The target is bacterial ribosome-binding factor A.

Target sequence: MPGYRLDRLTEDIKRELSDIVRGLKDPRISGLVSIVRVDVSNDLSYAKVYVSAVGGDTAQAVEGLKSAAGFARKTLSARLHVRKTPELRFVADDSMEHSAHIAHLLQDIKKDEEHGQI

Starting minibinder sequence: SPEAMRELREIAEEFRDEPEYEALAYLVDQLERANRFLIKARERGNEEARRKMAETLEAVAEYFLRMYAKFRGTEAARRRAEEVMRLVREYVAQ

Predicted complex (target, then binder):
């Protein structure tokens, strides 16, 4: 029972959190913040939320998300209609550890366009 | 357009109605832009620009395909990401 409902709950959390995060106003949350993976504990007490900030600073975005975690959990609870909403633990997705390098390369593409690359 | 670039766009468009689409579409837009510069560099014989854009396209494509594989979380997606990455490497090596 928990395994099959856990997968559906995980998908619902990912979808709703993506929407909630998009509405957050904290200036530390910059770039295109994507939820890469959500791991919900079997007892539903916590959810690890792995994020990446495309075109921004992922570590800084995580700090902003951590400060908004209580608000995000409350908003999520209202949307999911479940008895218990897991505590949200935002972490940087370490498989995207090159995000700062990628942001630099993306800026190079923009710079080359502005200068009419030879 | 080359098969590598078509595959990258197709992957992004699979997410059209998903929350992940905005990030993937942004990345593939940038990949297509880098490709236009790569094509210009090849046509003009500008080896320095060619190398720069080839390296940029390869690195950004790898990042994009890792995101795709993570978003799906399936063996099939991992295998497709590896195949498309091979196409990208072949393309930028020209």
């Amino acid at each position: 029972m928990p395994g099959y409902r856990l997968d559906r709950l995980t998908e619902d959390i990912k979808r709703e959190l993506s929407d909630i995060v998009r509405g957050l106003k904290d200036p530390r949350i910059s770039g295109l913040v994507s939820i890469v993976r959500v791991d919900v504990s079997n007892d539903l007490s916590y959810a690890k939320v792995y994020v990446s900030a495309v075109g921004g600073d992922t570590a800084q975005a995580v700090e902003g998300l951590k400060s908004a975690a209580g608000f995000a959990r409350k908003t999520l609870s209202a949307r999911l209609h479940v008895r218990k909403t897991p505590e949200l633990r935002f972490v940087a997705d370490d498989s995207m550890e090159h995000s700062a390098h990628i942001a630099h390369l993306l800026q190079d593409i923009k710079k080359d366009e502005e200068h009419g690359q030879i | 357009s080359p098969e590598a670039m078509r595959e990258l766009r197709e992957i992004a468009e699979e997410f059209r109605d998903e929350p992940e689409y905005e990030a993937l579409a942004y990345l593939v837009d940038q990949l297509e832009r880098a490709n236009r510069f790569l094509i210009k560099a090849r046509e003009r014989g500008n080896e320095e620009a060619r190398r720069k854009m080839a390296e940029t396209l390869e690195a950004v494509a790898e990042y994009f395909l890792r995101m795709y594989a993570k978003f799906r979380g399936t063996e099939a997606a991992r295998r497709r990401a590896e195949e498309v990455m091979r196409l990208v490497r072949e393309y930028v090596a020209q």

Structures and outcomes are computed rather than measured, with each binding change based on how a structure prediction model scores that variant's interface.

The first design swaps binder leucine 27 to tyrosine, at a helix 2 position that rests against the target's Val54. It is inferior by the score, so the starting sequence remains the parent. The model cannot place this variant reliably, but a plausible reason is that the larger, hydroxyl-tipped ring does not fit where leucine does.

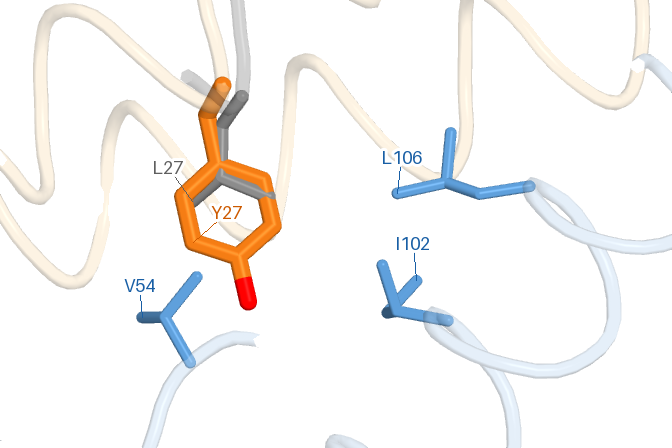
Leucine 27 to tyrosine, with the old side chain in gray, the new one in orange, and target Val54, Ile102 and Leu106 in blue. The close-ups each come from a single predicted structure, whose polar contacts are dashed; the description keeps to bonds found in a majority of the models.

Next come two helix 2 swaps, alanine 23 to threonine and phenylalanine 37 to leucine. Ala23 only grazes target Leu32, Ser34 and Val54, while Phe37 lies against Ile109, Asp112 and Glu113. The pair is expected to enhance affinity, and this design becomes the parent. Thr23 hydrogen-bonds to target Ser34 and touches Val54, matching its hydroxyl and methyl groups to a partly polar surface. Leu37 trades target Ile109 for Ile118, and binder Arg36 gains a salt bridge to target Glu113. Either swap could account for the gain.

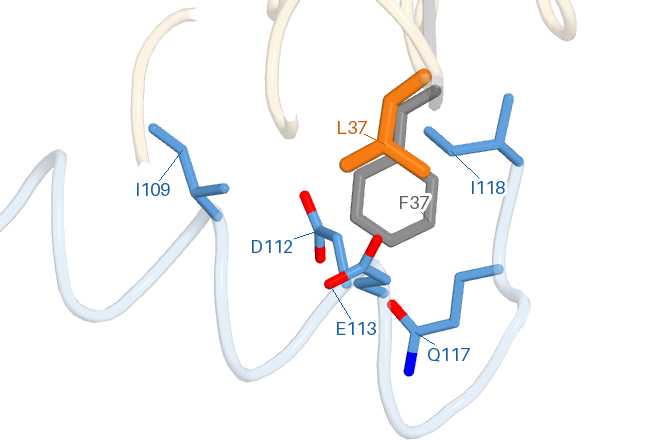
Phenylalanine 37 to leucine, beside target Ile109, Asp112, Glu113 and Ile118.

In helix 3, lysine 70 to glycine removes a side chain that touches target Val36 and Ser95. The design is superior by the score and is carried forward. Gly70 makes a backbone hydrogen bond to target Lys14, and binder Arg66 picks up salt bridges to target Asp93 and Asp94, although helix 2 loses some packing. In the starting complex the lysine sits near the target's Arg37, so shedding its bulk and positive charge may let helix 3 settle more favorably.

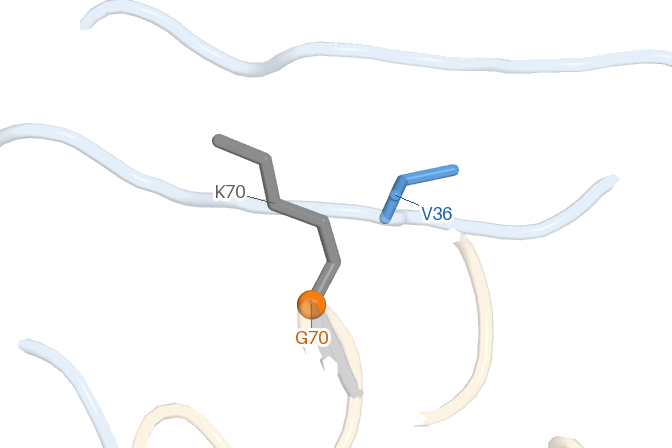
Lysine 70 to glycine near target Val36, with the old binder laid onto the new pose.

The next design combines glutamate 10 to alanine, glutamine 30 to phenylalanine and phenylalanine 71 to tyrosine. Glu10, in helix 1, has no lasting target contact, and Gln30 touches target Leu106. Phe71 covers the target strand from Ser34 to Val36, with backbone hydrogen bonds to Lys14 and Val36. This is expected to be a much weaker binder, and the parent stays. No dependable binding mode emerges, so the contacts cannot show which swap is responsible.

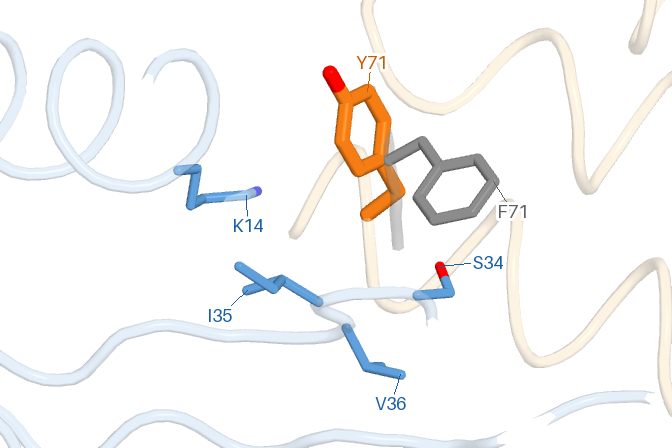
Phenylalanine 71 to tyrosine, with target Lys14, Ser34, Ile35 and Val36.

Arginine 33 to glutamine, lysine 52 to arginine and phenylalanine 71 to aspartate come together. Binder Arg33 and Lys52 form salt bridges with target Glu113 and Asp112, respectively, and Phe71 covers the strand around target Ile35. By the score the design is far inferior, and it is dropped. Its placement is uncertain. Removing a salt bridge and putting a carboxylate on a largely nonpolar patch could both be costly.

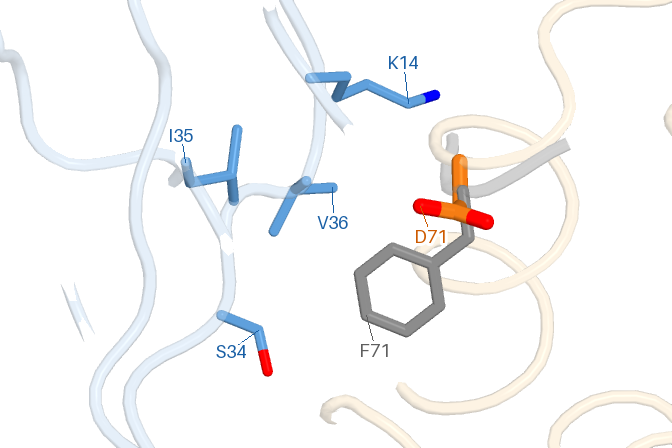
Phenylalanine 71 to aspartate, laid onto the parent's pose beside target Lys14, Ser34, Ile35 and Val36.

Methionine 67 to leucine changes a helix 3 residue that just brushes target Ser34, Val36 and Ser52. Predicted affinity is essentially unchanged, and the parent is kept. Leu67 sits more firmly against target Val36, while binder Tyr63 loses its hydrogen bond to target Ser52. The two effects may cancel.

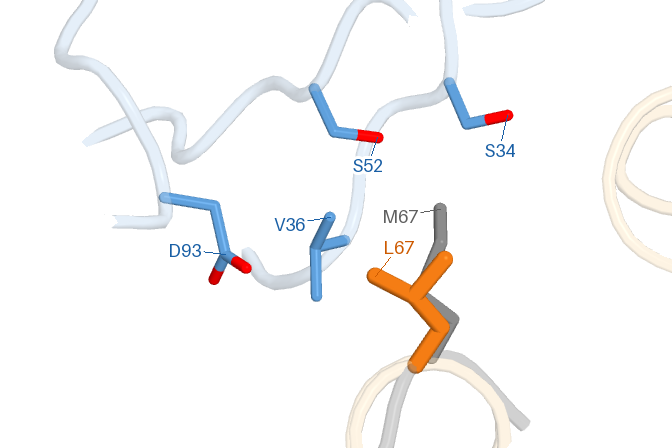
Methionine 67 to leucine, among target Ser34, Val36, Ser52 and Asp93.

In helix 2, lysine 40 to arginine replaces a residue with no consistent partner on the target. The score is about level, so the swap is not retained. Arg40 touches target Ile118 and hydrogen-bonds to its backbone, and binder Met53 also reaches it. Ile118 ends the target chain and may be too mobile for these contacts to add much.

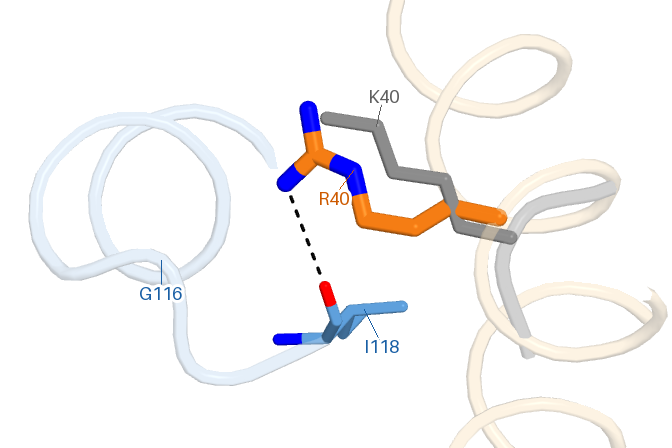
Lysine 40 to arginine, near target Gly116 and Ile118.

Another design makes three swaps: threonine 23 to lysine, leucine 27 to tyrosine and glycine 73 to glutamine. In the parent, Thr23 hydrogen-bonds to target Ser34, Leu27 touches target Leu106, and the loop residue Gly73 skims target Lys14. The combination is expected to reduce affinity sharply and is discarded. The model finds no convincing pose. Tyr27 is already unfavorable alone in the starting design, and a long, charged Lys23 may add crowding.

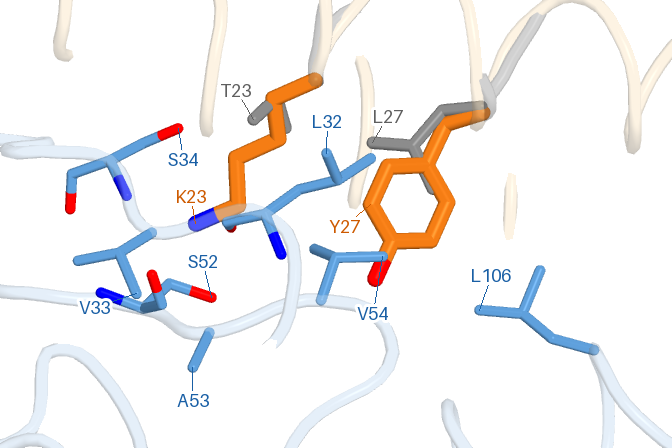
Leucine 27 to tyrosine and threonine 23 to lysine, laid onto the parent's pose near target Leu32, Ser34, Val54 and Leu106.

Leucine 37 to tyrosine is paired with glycine 70 to glutamate. Leu37 lies against target Asp112 and Glu113, and Gly70 has its backbone bond to target Lys14. A much weaker binder is expected, so neither swap is kept. Yet Tyr37 reaches target Ile109 and Ile118, and Glu70 keeps the backbone bond while adding a salt bridge to target Arg37. The cost may lie elsewhere, since binder Leu27, Ala34 and Arg36 lose their contacts with target Leu106, Ile109 and Glu113. Larger side chains can gain local contacts while unseating a helix.

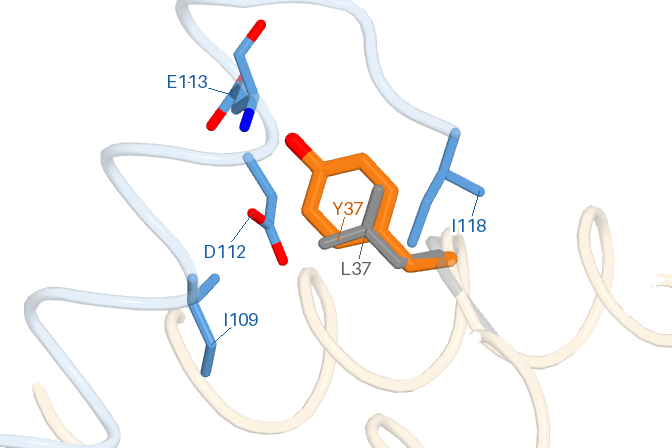
Leucine 37 to tyrosine, with target Ile109, Asp112, Glu113 and Ile118.

Arginine 33 to asparagine and alanine 41 to glutamate both fall in helix 2. Arg33 leans on target Ile109 and pairs with Glu113, whereas Ala41 has no regular contact. This design is far inferior by the score, leaving the parent in place. There is no trustworthy pose to inspect, but short, neutral asparagine cannot replace the salt bridge, and both swaps make the binder more negative near an acidic stretch of the target.

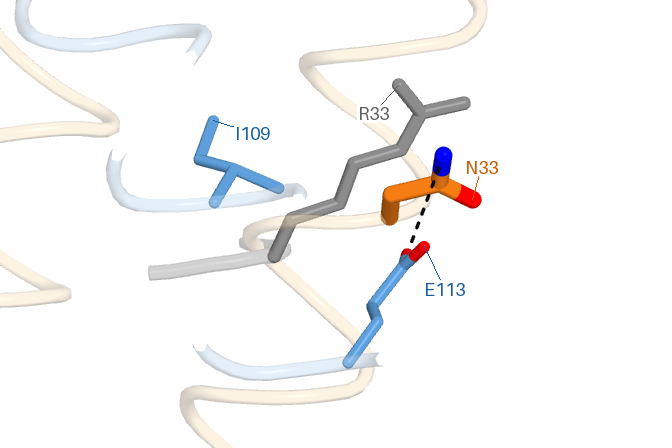
Arginine 33 to asparagine, beside target Ile109 and Glu113.

Next are leucine 37 to lysine, arginine 66 to lysine and arginine 72 to tyrosine. Leu37 touches target Asp112 and Glu113. In helix 3, Arg66 bridges to target Asp93 and Asp94, and Arg72 grazes target Lys14. Together the swaps are expected to reduce affinity greatly, and they are set aside. Lys37 gains a hydrogen bond to the backbone of target Ile109, but neither Lys66 nor Tyr72 holds a contact. The lost salt bridges are a likely cause: lysine keeps the charge but lacks arginine's reach and broad guanidinium group.

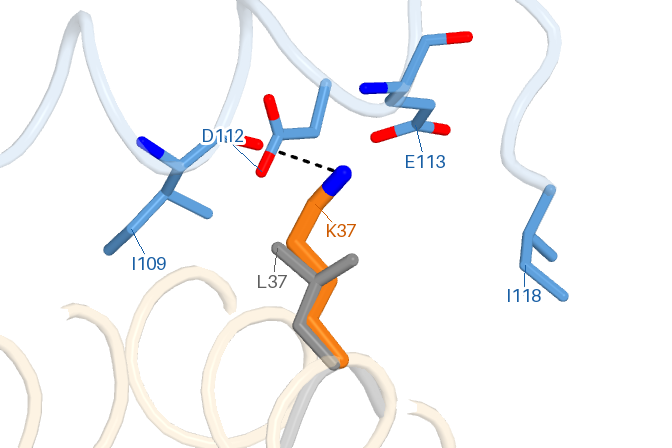
Leucine 37 to lysine, near target Ile109, Asp112, Glu113 and Ile118.

Threonine 23 to valine removes the hydroxyl that bonds to target Ser34, and in the same design threonine 56 to serine trims a helix 3 residue touching target Leu105 and Ile109. The result is expected to be a far weaker binder and is not kept. Val23 makes only nonpolar contacts, with target Leu32 and Val54, while Ser56 loses target Leu105. Binder Arg66 also loses its salt bridges, suggesting that these small changes shift how the whole binder sits.

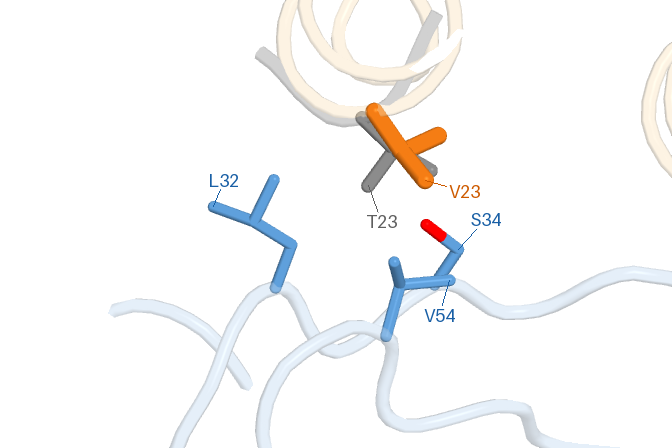
Threonine 23 to valine, with target Leu32, Ser34 and Val54.

Glutamine 30 to phenylalanine now appears alone, at the helix 2 position facing target Leu106. The score rates it far inferior, and the parent stands. The ring touches target Leu105, Leu106 and Ile109, but binder Leu27, Ala34 and Leu37 each lose a contact with that same target helix. The surface is hydrophobic, yet the ring probably wedges the helices apart.

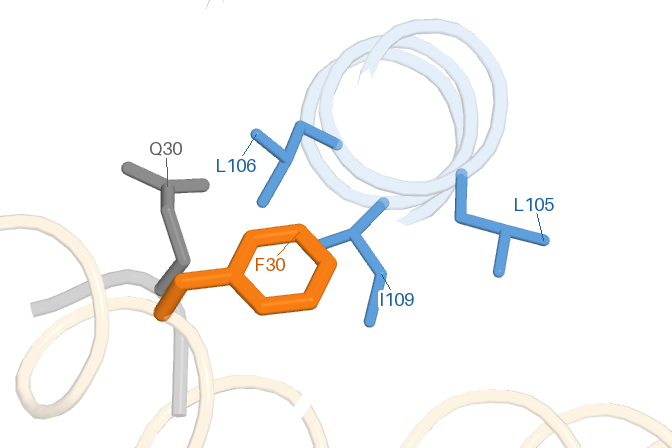
Glutamine 30 to phenylalanine, against target Leu105, Leu106 and Ile109.

One turn along, alanine 34 to arginine replaces a methyl group resting on target Ile109. This swap is expected to reduce affinity substantially and is rejected. Arg34 keeps that contact, hydrogen-bonds to the backbone of target Leu105 and pairs with Asp112, while binder Lys52 loses target Asp108. These contacts do not explain so large a drop, though confining a big charged group in an alanine-sized space may be costly.

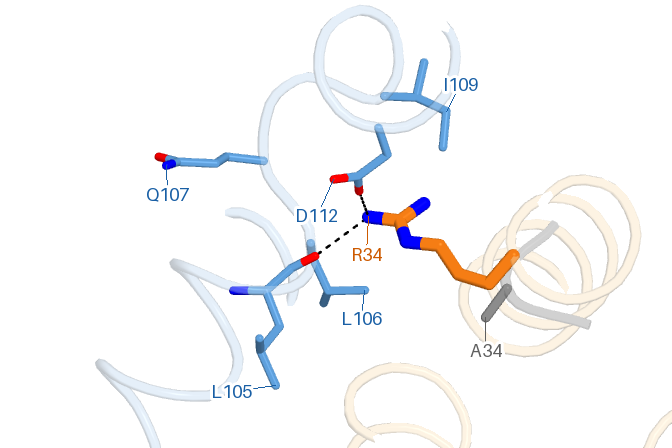
Alanine 34 to arginine, near target Leu105, Ile109 and Asp112.

Tyrosine 26 to phenylalanine, methionine 67 to leucine and phenylalanine 71 to tyrosine make up the next design. Tyr26, in helix 2, lies on target Leu32 and Val54. Met67 lightly touches the target strand around Ser34 and Val36, which Phe71 covers. The design is superior by the score and becomes the parent.

Phe26 keeps the same partners, Leu67 meets target Val36, and Tyr71 adds a hydrogen bond to target Ser34, though its backbone bond to Val36 goes. Binder Thr23 gives up Ser34, and in this design bonds to the backbone of target Leu32. Leu67 alone makes little difference, so the gain probably involves one or both aromatic swaps. The earlier setback involving Tyr71 now looks more attributable to Phe30.

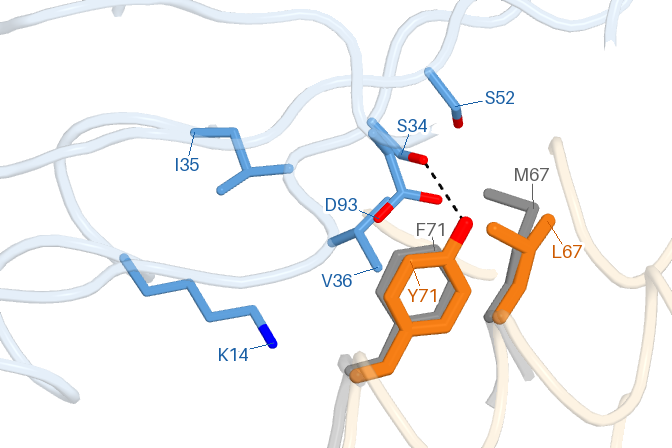
Phenylalanine 71 to tyrosine and methionine 67 to leucine, with target Lys14, Ser34, Ile35, Val36 and Ser52.

Near the start of helix 2, glutamate 20 to leucine accompanies glutamate 22 to tryptophan. Glu20 makes only glancing contact with target Lys14 and Ile35, while Glu22 forms a salt bridge with the target's Arg22. This variant is expected to bind much more weakly, so the parent is retained. Trp22 lies against the arginine without balancing its charge, Leu20 hardly reaches the target, and binder Thr23 and Phe26 lose target Val54. The lost charge pair and disturbed packing probably outweigh the hydrogen bonds gained elsewhere.

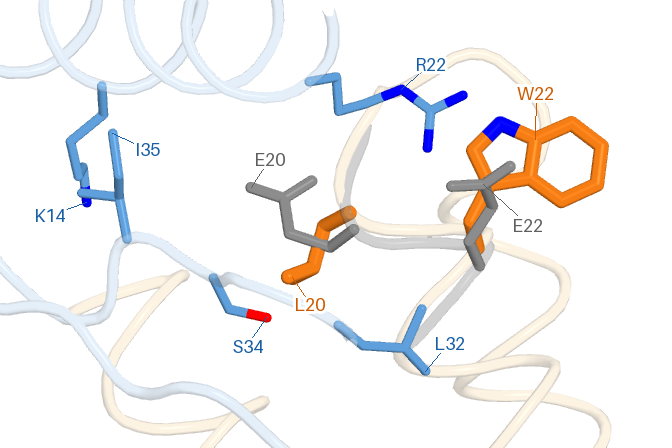
Glutamate 22 to tryptophan and glutamate 20 to leucine, near target Lys14, Arg22, Ser34 and Ile35.

Glycine 70 to alanine adds a methyl group where the binder backbone bonds to target Lys14. It is far inferior by the score, and glycine stays. Ala70 loses that bond and only brushes target Val36, while binder Arg66 loses its salt bridges and Leu67 its packing. Even a methyl seems enough to disturb the close approach of helix 3.

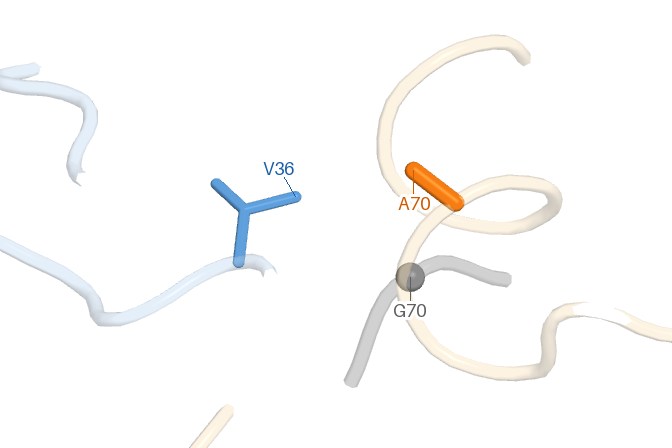
Glycine 70 to alanine, beside target Val36.

The best design overall carries alanine 23 to threonine, tyrosine 26 to phenylalanine, phenylalanine 37 to leucine, methionine 67 to leucine, lysine 70 to glycine and phenylalanine 71 to tyrosine. It is expected to be a much stronger binder than the start, and its interface is predicted with confidence.

Final sequence: SPEAMRELREIAEEFRDEPEYETLAFLVDQLERANRLLIKARERGNEEARRKMAETLEAVAEYFLRLYAGYRGTEAARRRAEEVMRLVREYVAQ

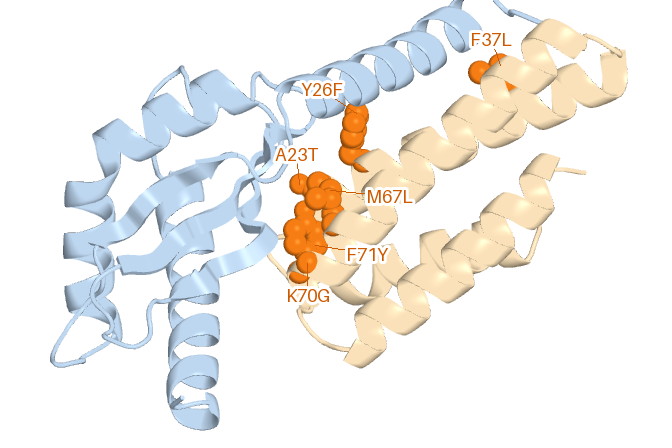
The final complex, with the target in pale blue, the binder in pale orange and side chains that differ from the start as orange spheres.

For this target, the predictions favor a close fit by binder helices 2 and 3. Leu27, Gln30, Ala34, Thr56 and Val60 offer modestly sized side chains to target Leu105, Leu106 and Ile109, with Leu37 just beyond. Aromatic Phe26 and Tyr63 cover target Val54, alongside a small hydrogen-bonding residue at binder position 23. Glycine at 70 and an aromatic ring at 71 suit the region around target Lys14 and Ser34 to Val36. Around this core, the favored charge pairs are binder Glu22 with target Arg22, binder Arg33 and Arg36 with target Glu113, binder Lys52 with target Asp112, and binder Arg66 with target Asp93 and Asp94.

Single swaps argue most clearly against bulky replacements at binder positions 27, 30 and 34, and against even alanine at 70. Combined swaps suggest also avoiding the loss of those salt bridges, or a charge at 23 or 71. Extra local contacts are generally not favored when they cost the neighboring residues their fit.